The target was a RinA-family phage transcriptional activator from Lactobacillaceae.

Target sequence: MADYKDRILKAYFTGKMALAIKQRAFNVKHGHNTQDDINRGIHAQNTISRQAETQIAVIDGDPYINATREAMEYISEWLEVFDELDQQIIKLRYTGHSWVNIEQRLLISKSAGQRRLNESKTWLVLDNSYLLGIRS

Starting minibinder sequence: SQYELLIEQIELVLEHVDSEEDREALEELLEEVEALDAEGGSDDDESFIRAVRKFLKEVMRKIFRRRA

The predicted pose of the binder on its target:
């Protein structure tokens, strides 16, 4: 059964979070710029430089991009807490491998693998608010 | 808020910590984060939050090393 932790981890390990950040940054950058050319009092060649600085500030202040980057950093640090076997279970499970495949690669039973994965998931403390890339 | 997530993380680690020294440090840290949360969540201190997460990671590694 997929819960919100499964959706987040799938998005992280399949690269959907990273892709969604790039897509969001593009949309925010271009949507913000549509009316800057009406800059009535700005005729200096510094206008282009200041528009670039404004775009960077809008991206840096975007709650969706920031929350998603923080979640990715948190997940990478969370993963490092576990031993190599648990890390392999997590990586294989959330990149689309079946339990049969995982059992054969890692020489563990399904029940042992599920138990280790479920324990790892209890330690993941994360809010899904503003997270990009978790809907598929 | 970020402080609410830290509180939940600290409380989870406290349930499993064996060291009295680490428990006391975590309890003091919990009180500090709870006070920051009560002041309102709009003034996040990224460097403090990052430091708390690093400490939590170190304590969690001790816990999981004993289980391995």
């Amino acid at each position: 059964m997929a819960d919100y932790k499964d959706r987040i981890l799938k998005a992280y390990f399949t690269g959907k979070m990273a892709l969604a950040i790039k897509q969001r940054a593009f949309n925010v950058k271009h949507g913000h710029n549509t009316q800057d050319d009406i800059n009535r009092g700005i005729h200096a060649q510094n206008t282009i430089s200041r528009q670039a600085e404004t775009q960077i500030a809008v991206i840096d202040g975007d709650p969706y991009i920031n929350a998603t980057r923080e979640a990715m950093e948190y997940i990478s640090e969370w993963l490092e807490v576990f031993d190599e076997l648990d890390q392999q279970i997590i990586k294989l499970r959330y990149t689309g491998h079946s339990w049969v495949n995982i059992e054969q690669r890692l020489l563990i039973s399904k029940s042992a693998g599920q138990r280790r994965l479920n324990e790892s998931k209890t330690w993941l403390v994360l809010d899904n608010s503003y997270l990009l890339g978790i809907r598929s | 808020s970020q402080y609410e997530l830290l509180i939940e993380q600290i409380e989870l680690v406290l349930e499993h910590v064996d060291s009295e020294e680490d428990r006391e440090a975590l309890e003091e840290l919990l009180e500090e984060v709870e006070a920051l949360d009560a002041e309102g969540g709009s003034d996040d201190d990224e460097s403090f939050i990052r430091a708390v997460r690093k400490f939590l990671k170190e304590v969690m590694r001790k816990i999981f090393r004993r289980r391995a």

All structures and effects on binding described here were predicted by computation rather than measured.

## Mutant 1: Arg50His and Phe64Tyr

Our calculations indicated that Arg50His with Phe64Tyr was roughly neutral toward complex formation, so the starting design stayed. On the binder's third helix, His50 traded a salt bridge to target Glu73 for a hydrogen bond and packing. Tyr64 still touched target Val81 and Phe82, but exchanged packing against Trp123 for a hydrogen bond to Asp86. Gains and losses may have cancelled.

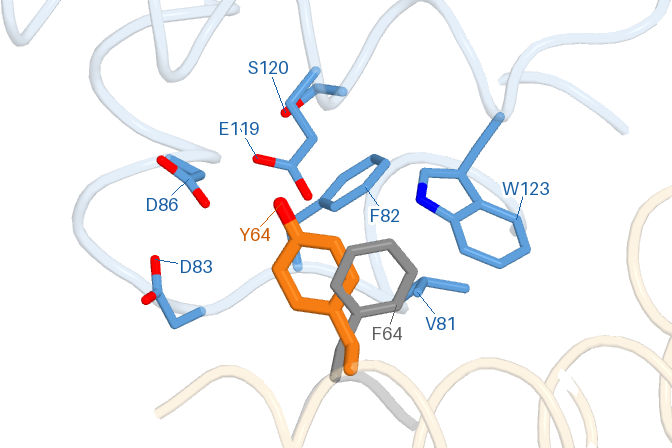
Phe64Tyr, old side chain gray and new orange, with target residues including Val81, Phe82, Asp86 and Trp123 in blue. These views use one predicted model apiece and draw its polar contacts as dashes; some don't hold up in repeat predictions, and the text doesn't count them.

## Mutant 2: Met60Phe

With Met60Phe in place, the binder was predicted to fall far short of the starting design. Met60, on the third helix, had rested against target Val81 and Trp123, and the mutant could not be placed reliably. A rigid ring probably did not fit where flexible methionine did.

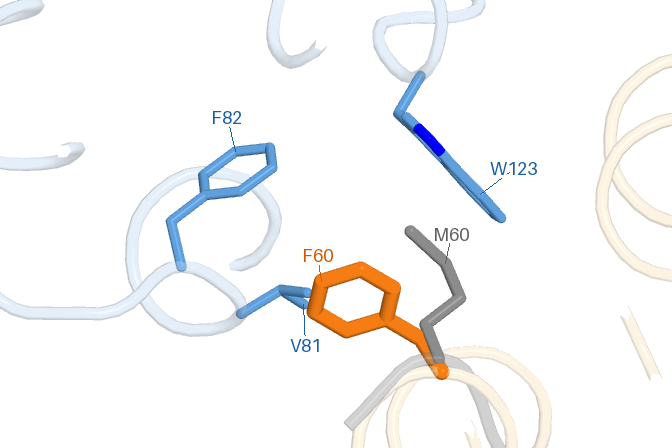
Met60Phe overlaid on the earlier pose, with target Val81, Phe82 and Trp123.

## Mutant 3: Met60Trp

Computationally, the binder carrying Met60Trp bound much less favorably than the starting design. Again no dependable pose emerged, suggesting that the space beside target Val81 and Trp123 had little room for aromatic bulk.

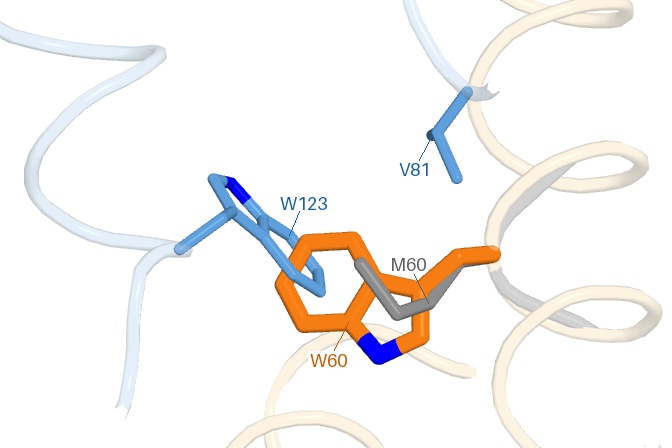
Met60Trp overlaid on the earlier pose, with target Val81 and Trp123.

## Mutant 4: Val13Lys and Phe64Lys

The expected effect of Val13Lys with Phe64Lys on affinity was detrimental. Val13, on the first helix, had only grazed target Trp123, while Phe64 had covered Val81, Phe82 and Trp123. The mutant's placement was uncertain, but either lysine could have brought an unwelcome charge to this hydrophobic patch.

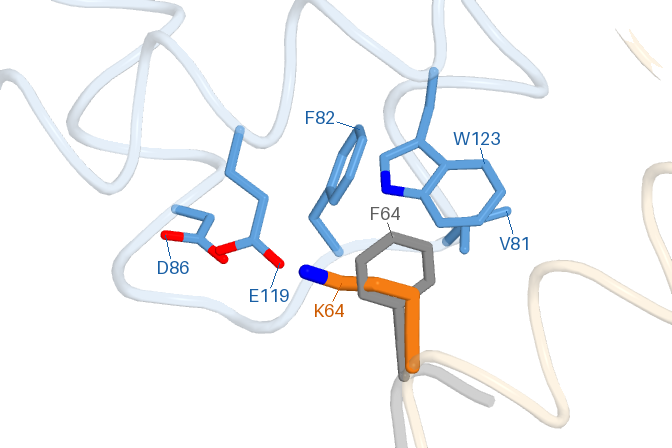
Phe64Lys with target Val81, Phe82 and Trp123.

## Mutant 5: Phe64Ile

Our calculations indicated that Phe64Ile strongly favored complex formation, making this the best design so far. Ile64 met the same target residues as phenylalanine: Val81, Phe82 and Trp123. Next door, binder Arg65 gained hydrogen bonds to the target backbone at Glu80 and Val81, although binder Glu8 and Arg67 let go of target Val125 and Glu119, respectively. The smaller, branched side chain may have let the helix settle more snugly.

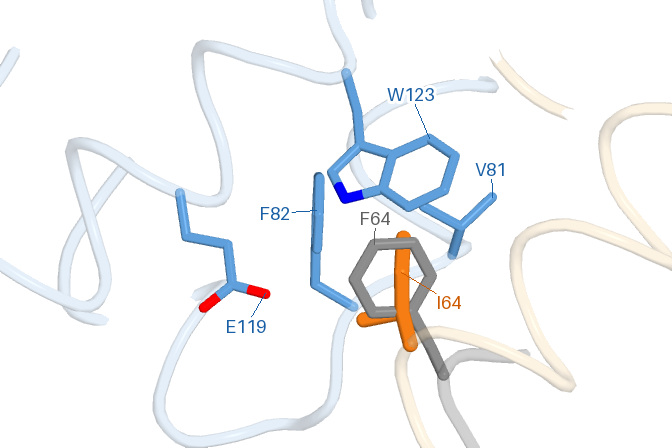
Phe64Ile with target Val81, Phe82 and Trp123.

## Mutant 6: Val13Ala and Arg65Lys

With Val13Ala and Arg65Lys added, the binder was predicted to trail the Phe64Ile design by a wide margin. Ala13, like valine, only brushed target Trp123. Lys65 lost arginine's hydrogen bonds to the target backbone at Glu80, Val81 and Phe82, and binder Ile64 came off Trp123, though the Glu8 and Arg67 contacts returned. Arginine's broad guanidinium group can reach several backbone carbonyls at once, so its loss was a plausible cause, though never tested alone.

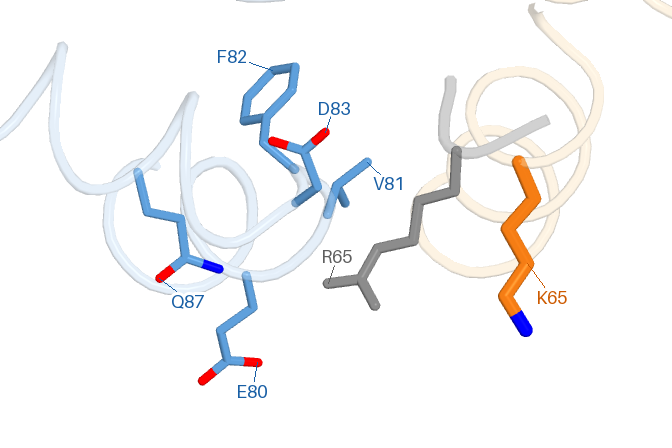
Arg65Lys with target Glu80, Val81 and Phe82.

## Mutant 7: Leu12Tyr

Computationally, the Leu12Tyr mutant bound far less favorably than the best design so far. Leu12, on the first helix, had leaned against target Trp123. With tyrosine there, no convincing arrangement was found, perhaps because the longer ring crowded the tryptophan.

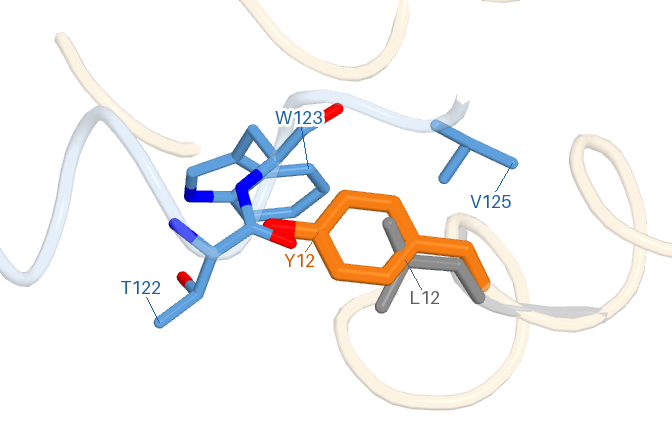
Leu12Tyr overlaid on the earlier pose, with target Thr122, Trp123 and Val125.

## Mutant 8: Ile63Ser and Ile64Trp

The predicted effect of Ile63Ser with Ile64Trp was a loss of affinity. Ser63 kept isoleucine's contact with target Trp123, and Trp64 reached beyond the hydrophobic patch to Glu119 and Ser120. Other contacts appeared too, but binder Leu5 left target Val125 and Leu126, and binder Gln9 lost its hydrogen bond to the Val125 backbone. The pair may have shifted the binder at the first helix's expense.

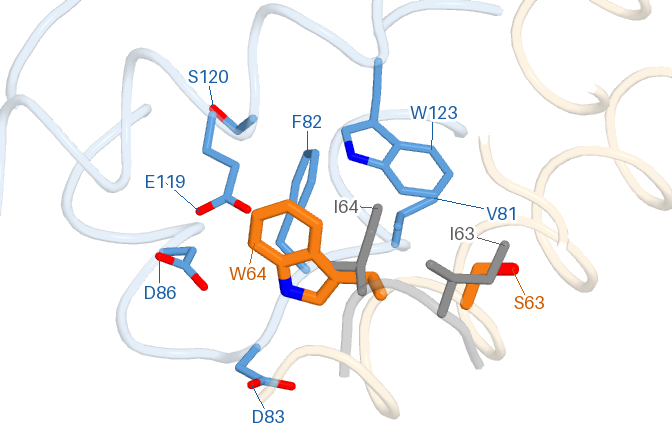
Ile63Ser and Ile64Trp with target Val81, Phe82, Glu119, Ser120 and Trp123.

## Mutant 9: Ile63Tyr

Our calculations indicated that Ile63Tyr strongly disfavored complex formation. Tyr63 still lay against target Trp123, but binder Arg65 lost its hydrogen bonds to the target backbone. The larger ring may have nudged the helix end out of position.

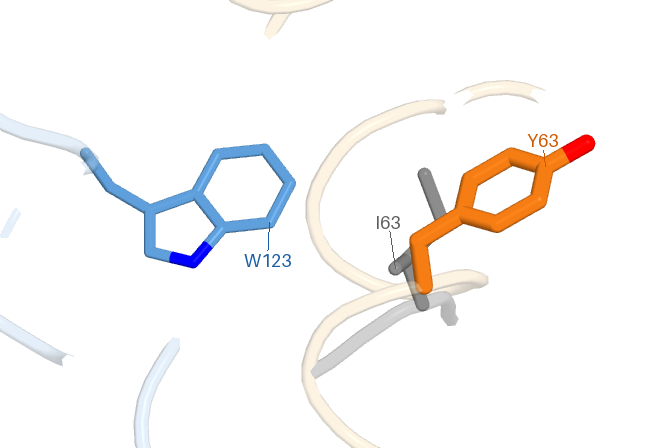
Ile63Tyr with target Trp123.

## Mutant 10: Arg65Lys and Arg67His

With Arg65Lys and Arg67His in place, the modelled binder underperformed the best design so far. Position 67 had no lasting target contact before or after, whereas Lys65 again failed to hold the target backbone from Glu80 to Phe82. This added to the indirect case for Arg65.

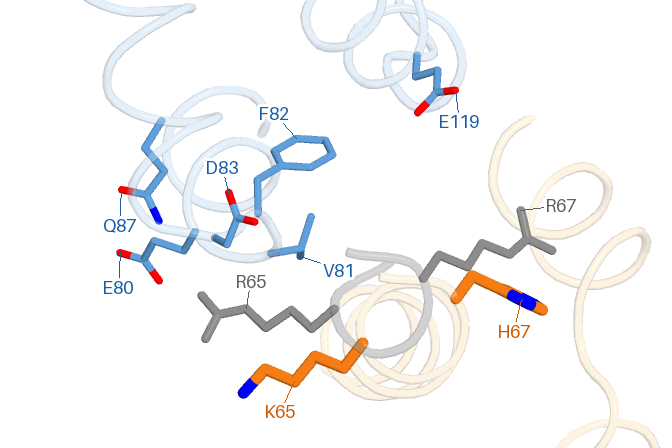
Arg65Lys and Arg67His with target Glu80, Val81, Phe82 and Glu119.

## Mutant 11: Ala68Arg

Computationally, the binder carrying Ala68Arg bound more favorably than the Phe64Ile design and became the best design so far. Alanine, in the binder's terminal loop, had scarcely reached target Asp83. Arginine formed salt bridges with target Asp86 and Glu119, which apparently outweighed the positive charge of target Arg116 nearby.

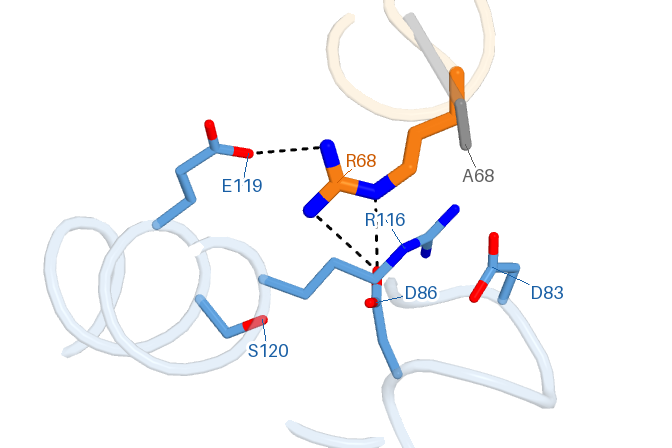
Ala68Arg with target Asp83, Asp86, Arg116 and Glu119.

## Mutant 12: Met60Glu

The expected effect of Met60Glu on affinity was detrimental. Glu60 kept contact with target Trp123 but lost Val81, as did binder Ile64, and binder Lys57 lost its salt bridge to target Glu80. A carboxylate was probably ill-suited to a hydrophobic patch bordered by acidic residues.

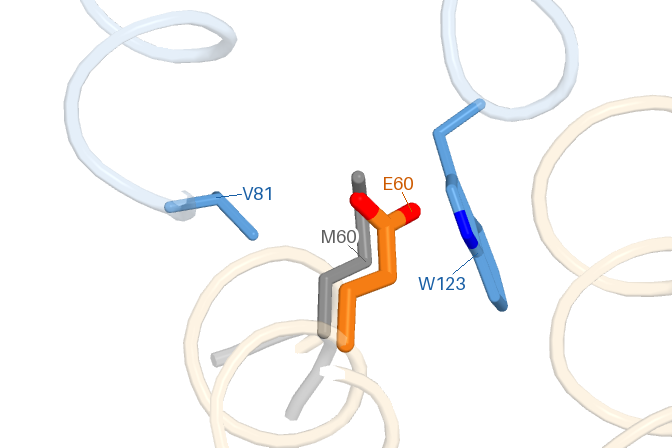
Met60Glu with target Val81 and Trp123.

## Mutant 13: Arg68Tyr

Our calculations indicated that Arg68Tyr disfavored complex formation. Tyrosine rested against target Arg116, but that packing seemingly could not repay the lost salt bridges to Asp86 and Glu119.

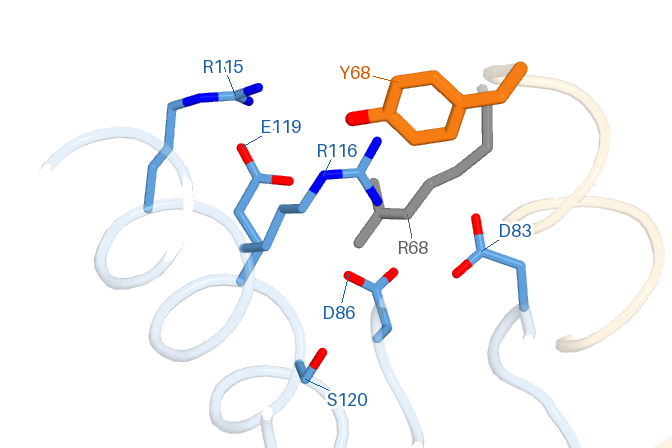
Arg68Tyr with target Asp86, Arg116 and Glu119.

## Mutant 14: Arg68Lys

With Arg68Lys in place, the binder was predicted to underperform the best design so far. Lysine kept the positive charge but paired with target Asp83 instead of Asp86 and Glu119. Arginine's reach and shape therefore seemed to matter as well as its charge.

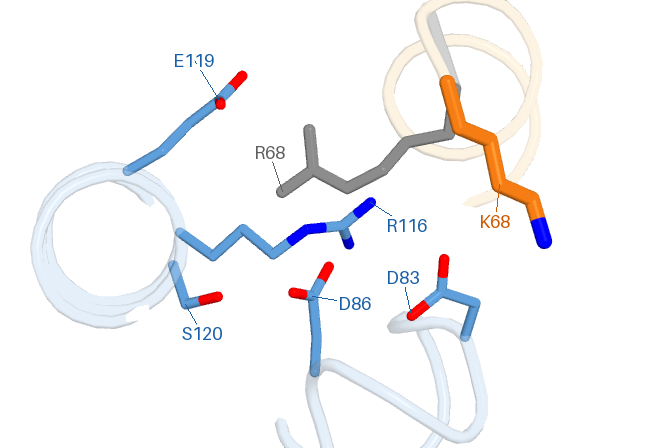
Arg68Lys with target Asp83, Asp86 and Glu119.

## Mutant 15: Leu5Gln and Asp44Glu

Computationally, the binder carrying Leu5Gln and Asp44Glu bound much less favorably than the best design so far. Gln5, on the first helix, kept leucine's packing against target Leu126 and added a hydrogen bond to the Asp127 backbone. Binder loop position 44 made no persistent target contact in either form. These contacts did not explain the drop.

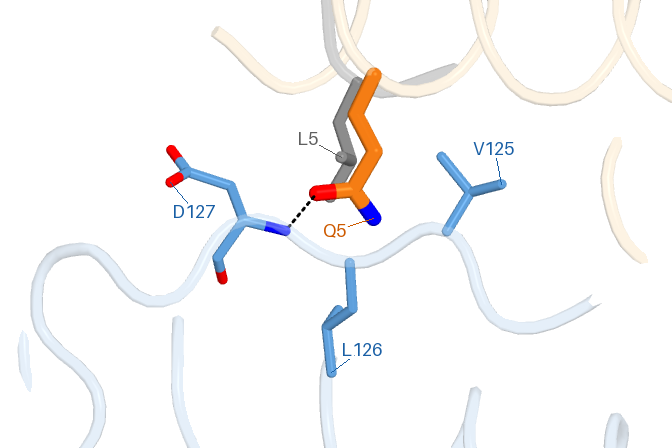
Leu5Gln with target Val125, Leu126 and Asp127.

## Mutant 16: Leu5Gln and Gln9Arg

The predicted effect of Leu5Gln with Gln9Arg on affinity was beneficial, and both joined the best design so far. Gln5 touched target Leu126 and Asp127, again bonding to the latter's backbone. Arg9 preserved glutamine's packing against target Tyr74 and Val125 and its hydrogen bond to the Val125 backbone, while adding a salt bridge to Glu70. Binder Arg53 also gained packing against target Tyr74 and Glu77. The new charge pair plausibly helped, but the substitutions' contributions were not separated.

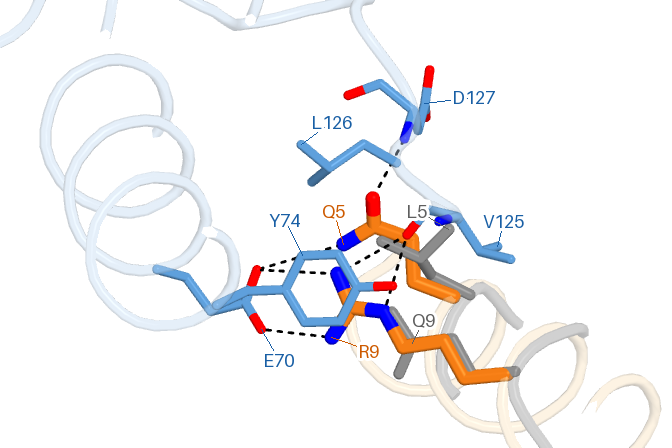
Leu5Gln and Gln9Arg with target Glu70, Tyr74, Val125, Leu126 and Asp127.

## Mutant 17: Arg9Met

Our calculations indicated that Arg9Met strongly disfavored complex formation. Methionine still lay against target Tyr74 and Val125 but supplied neither the Glu70 salt bridge nor the backbone hydrogen bond. Binder Gln5 also moved from target Leu126 and Asp127 to the Val125 backbone. Packing alone appeared insufficient at position 9.

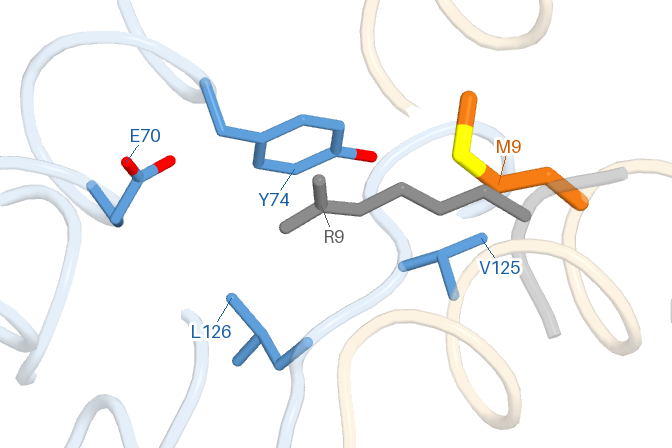
Arg9Met with target Glu70, Tyr74 and Val125.

## What this target wanted

Mutant 16 was the best design overall, predicted to bind far better than the start. It carried Leu5Gln, Gln9Arg, Phe64Ile and Ala68Arg.

Final sequence: SQYEQLIERIELVLEHVDSEEDREALEELLEEVEALDAEGGSDDDESFIRAVRKFLKEVMRKIIRRRR

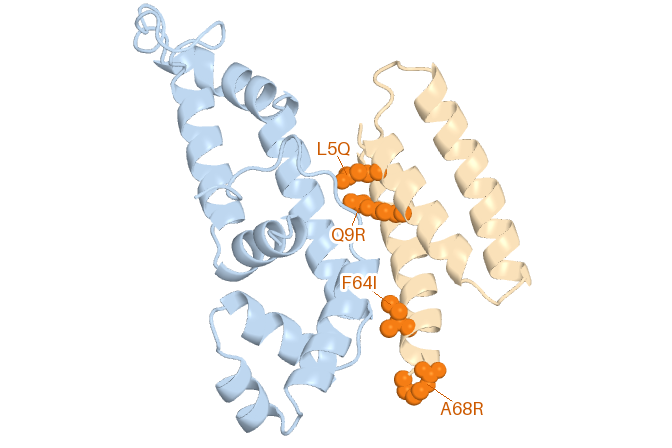
The final complex, with the target pale blue, the binder pale orange and the substituted side chains as orange spheres.

The predictions favored moderately sized, nonaromatic hydrophobic side chains on the target's Val81, Phe82 and Trp123 patch: binder Leu12, Met60, Ile63 and Ile64, with His16 also against Trp123.

Around that core, they favored positive charges and hydrogen-bond donors. Binder Arg9 linked target Glu70 with the Val125 backbone, Gln5 reached the Asp127 backbone, and Arg65 held the backbone from Glu80 to Phe82. Binder Arg50, Arg53 and Lys57 faced the target's row of glutamates from Glu70 to Glu80. Arginine was also the best residue tried at binder position 68, although its salt bridges were not among the final model's contacts.

The predictions argued against aromatic rings at binder positions 12, 60 and 63, an acid at 60, methionine at 9, and lysine or tyrosine at 68. Less directly, paired substitutions also counted against lysine or tryptophan at 64 and lysine at 65.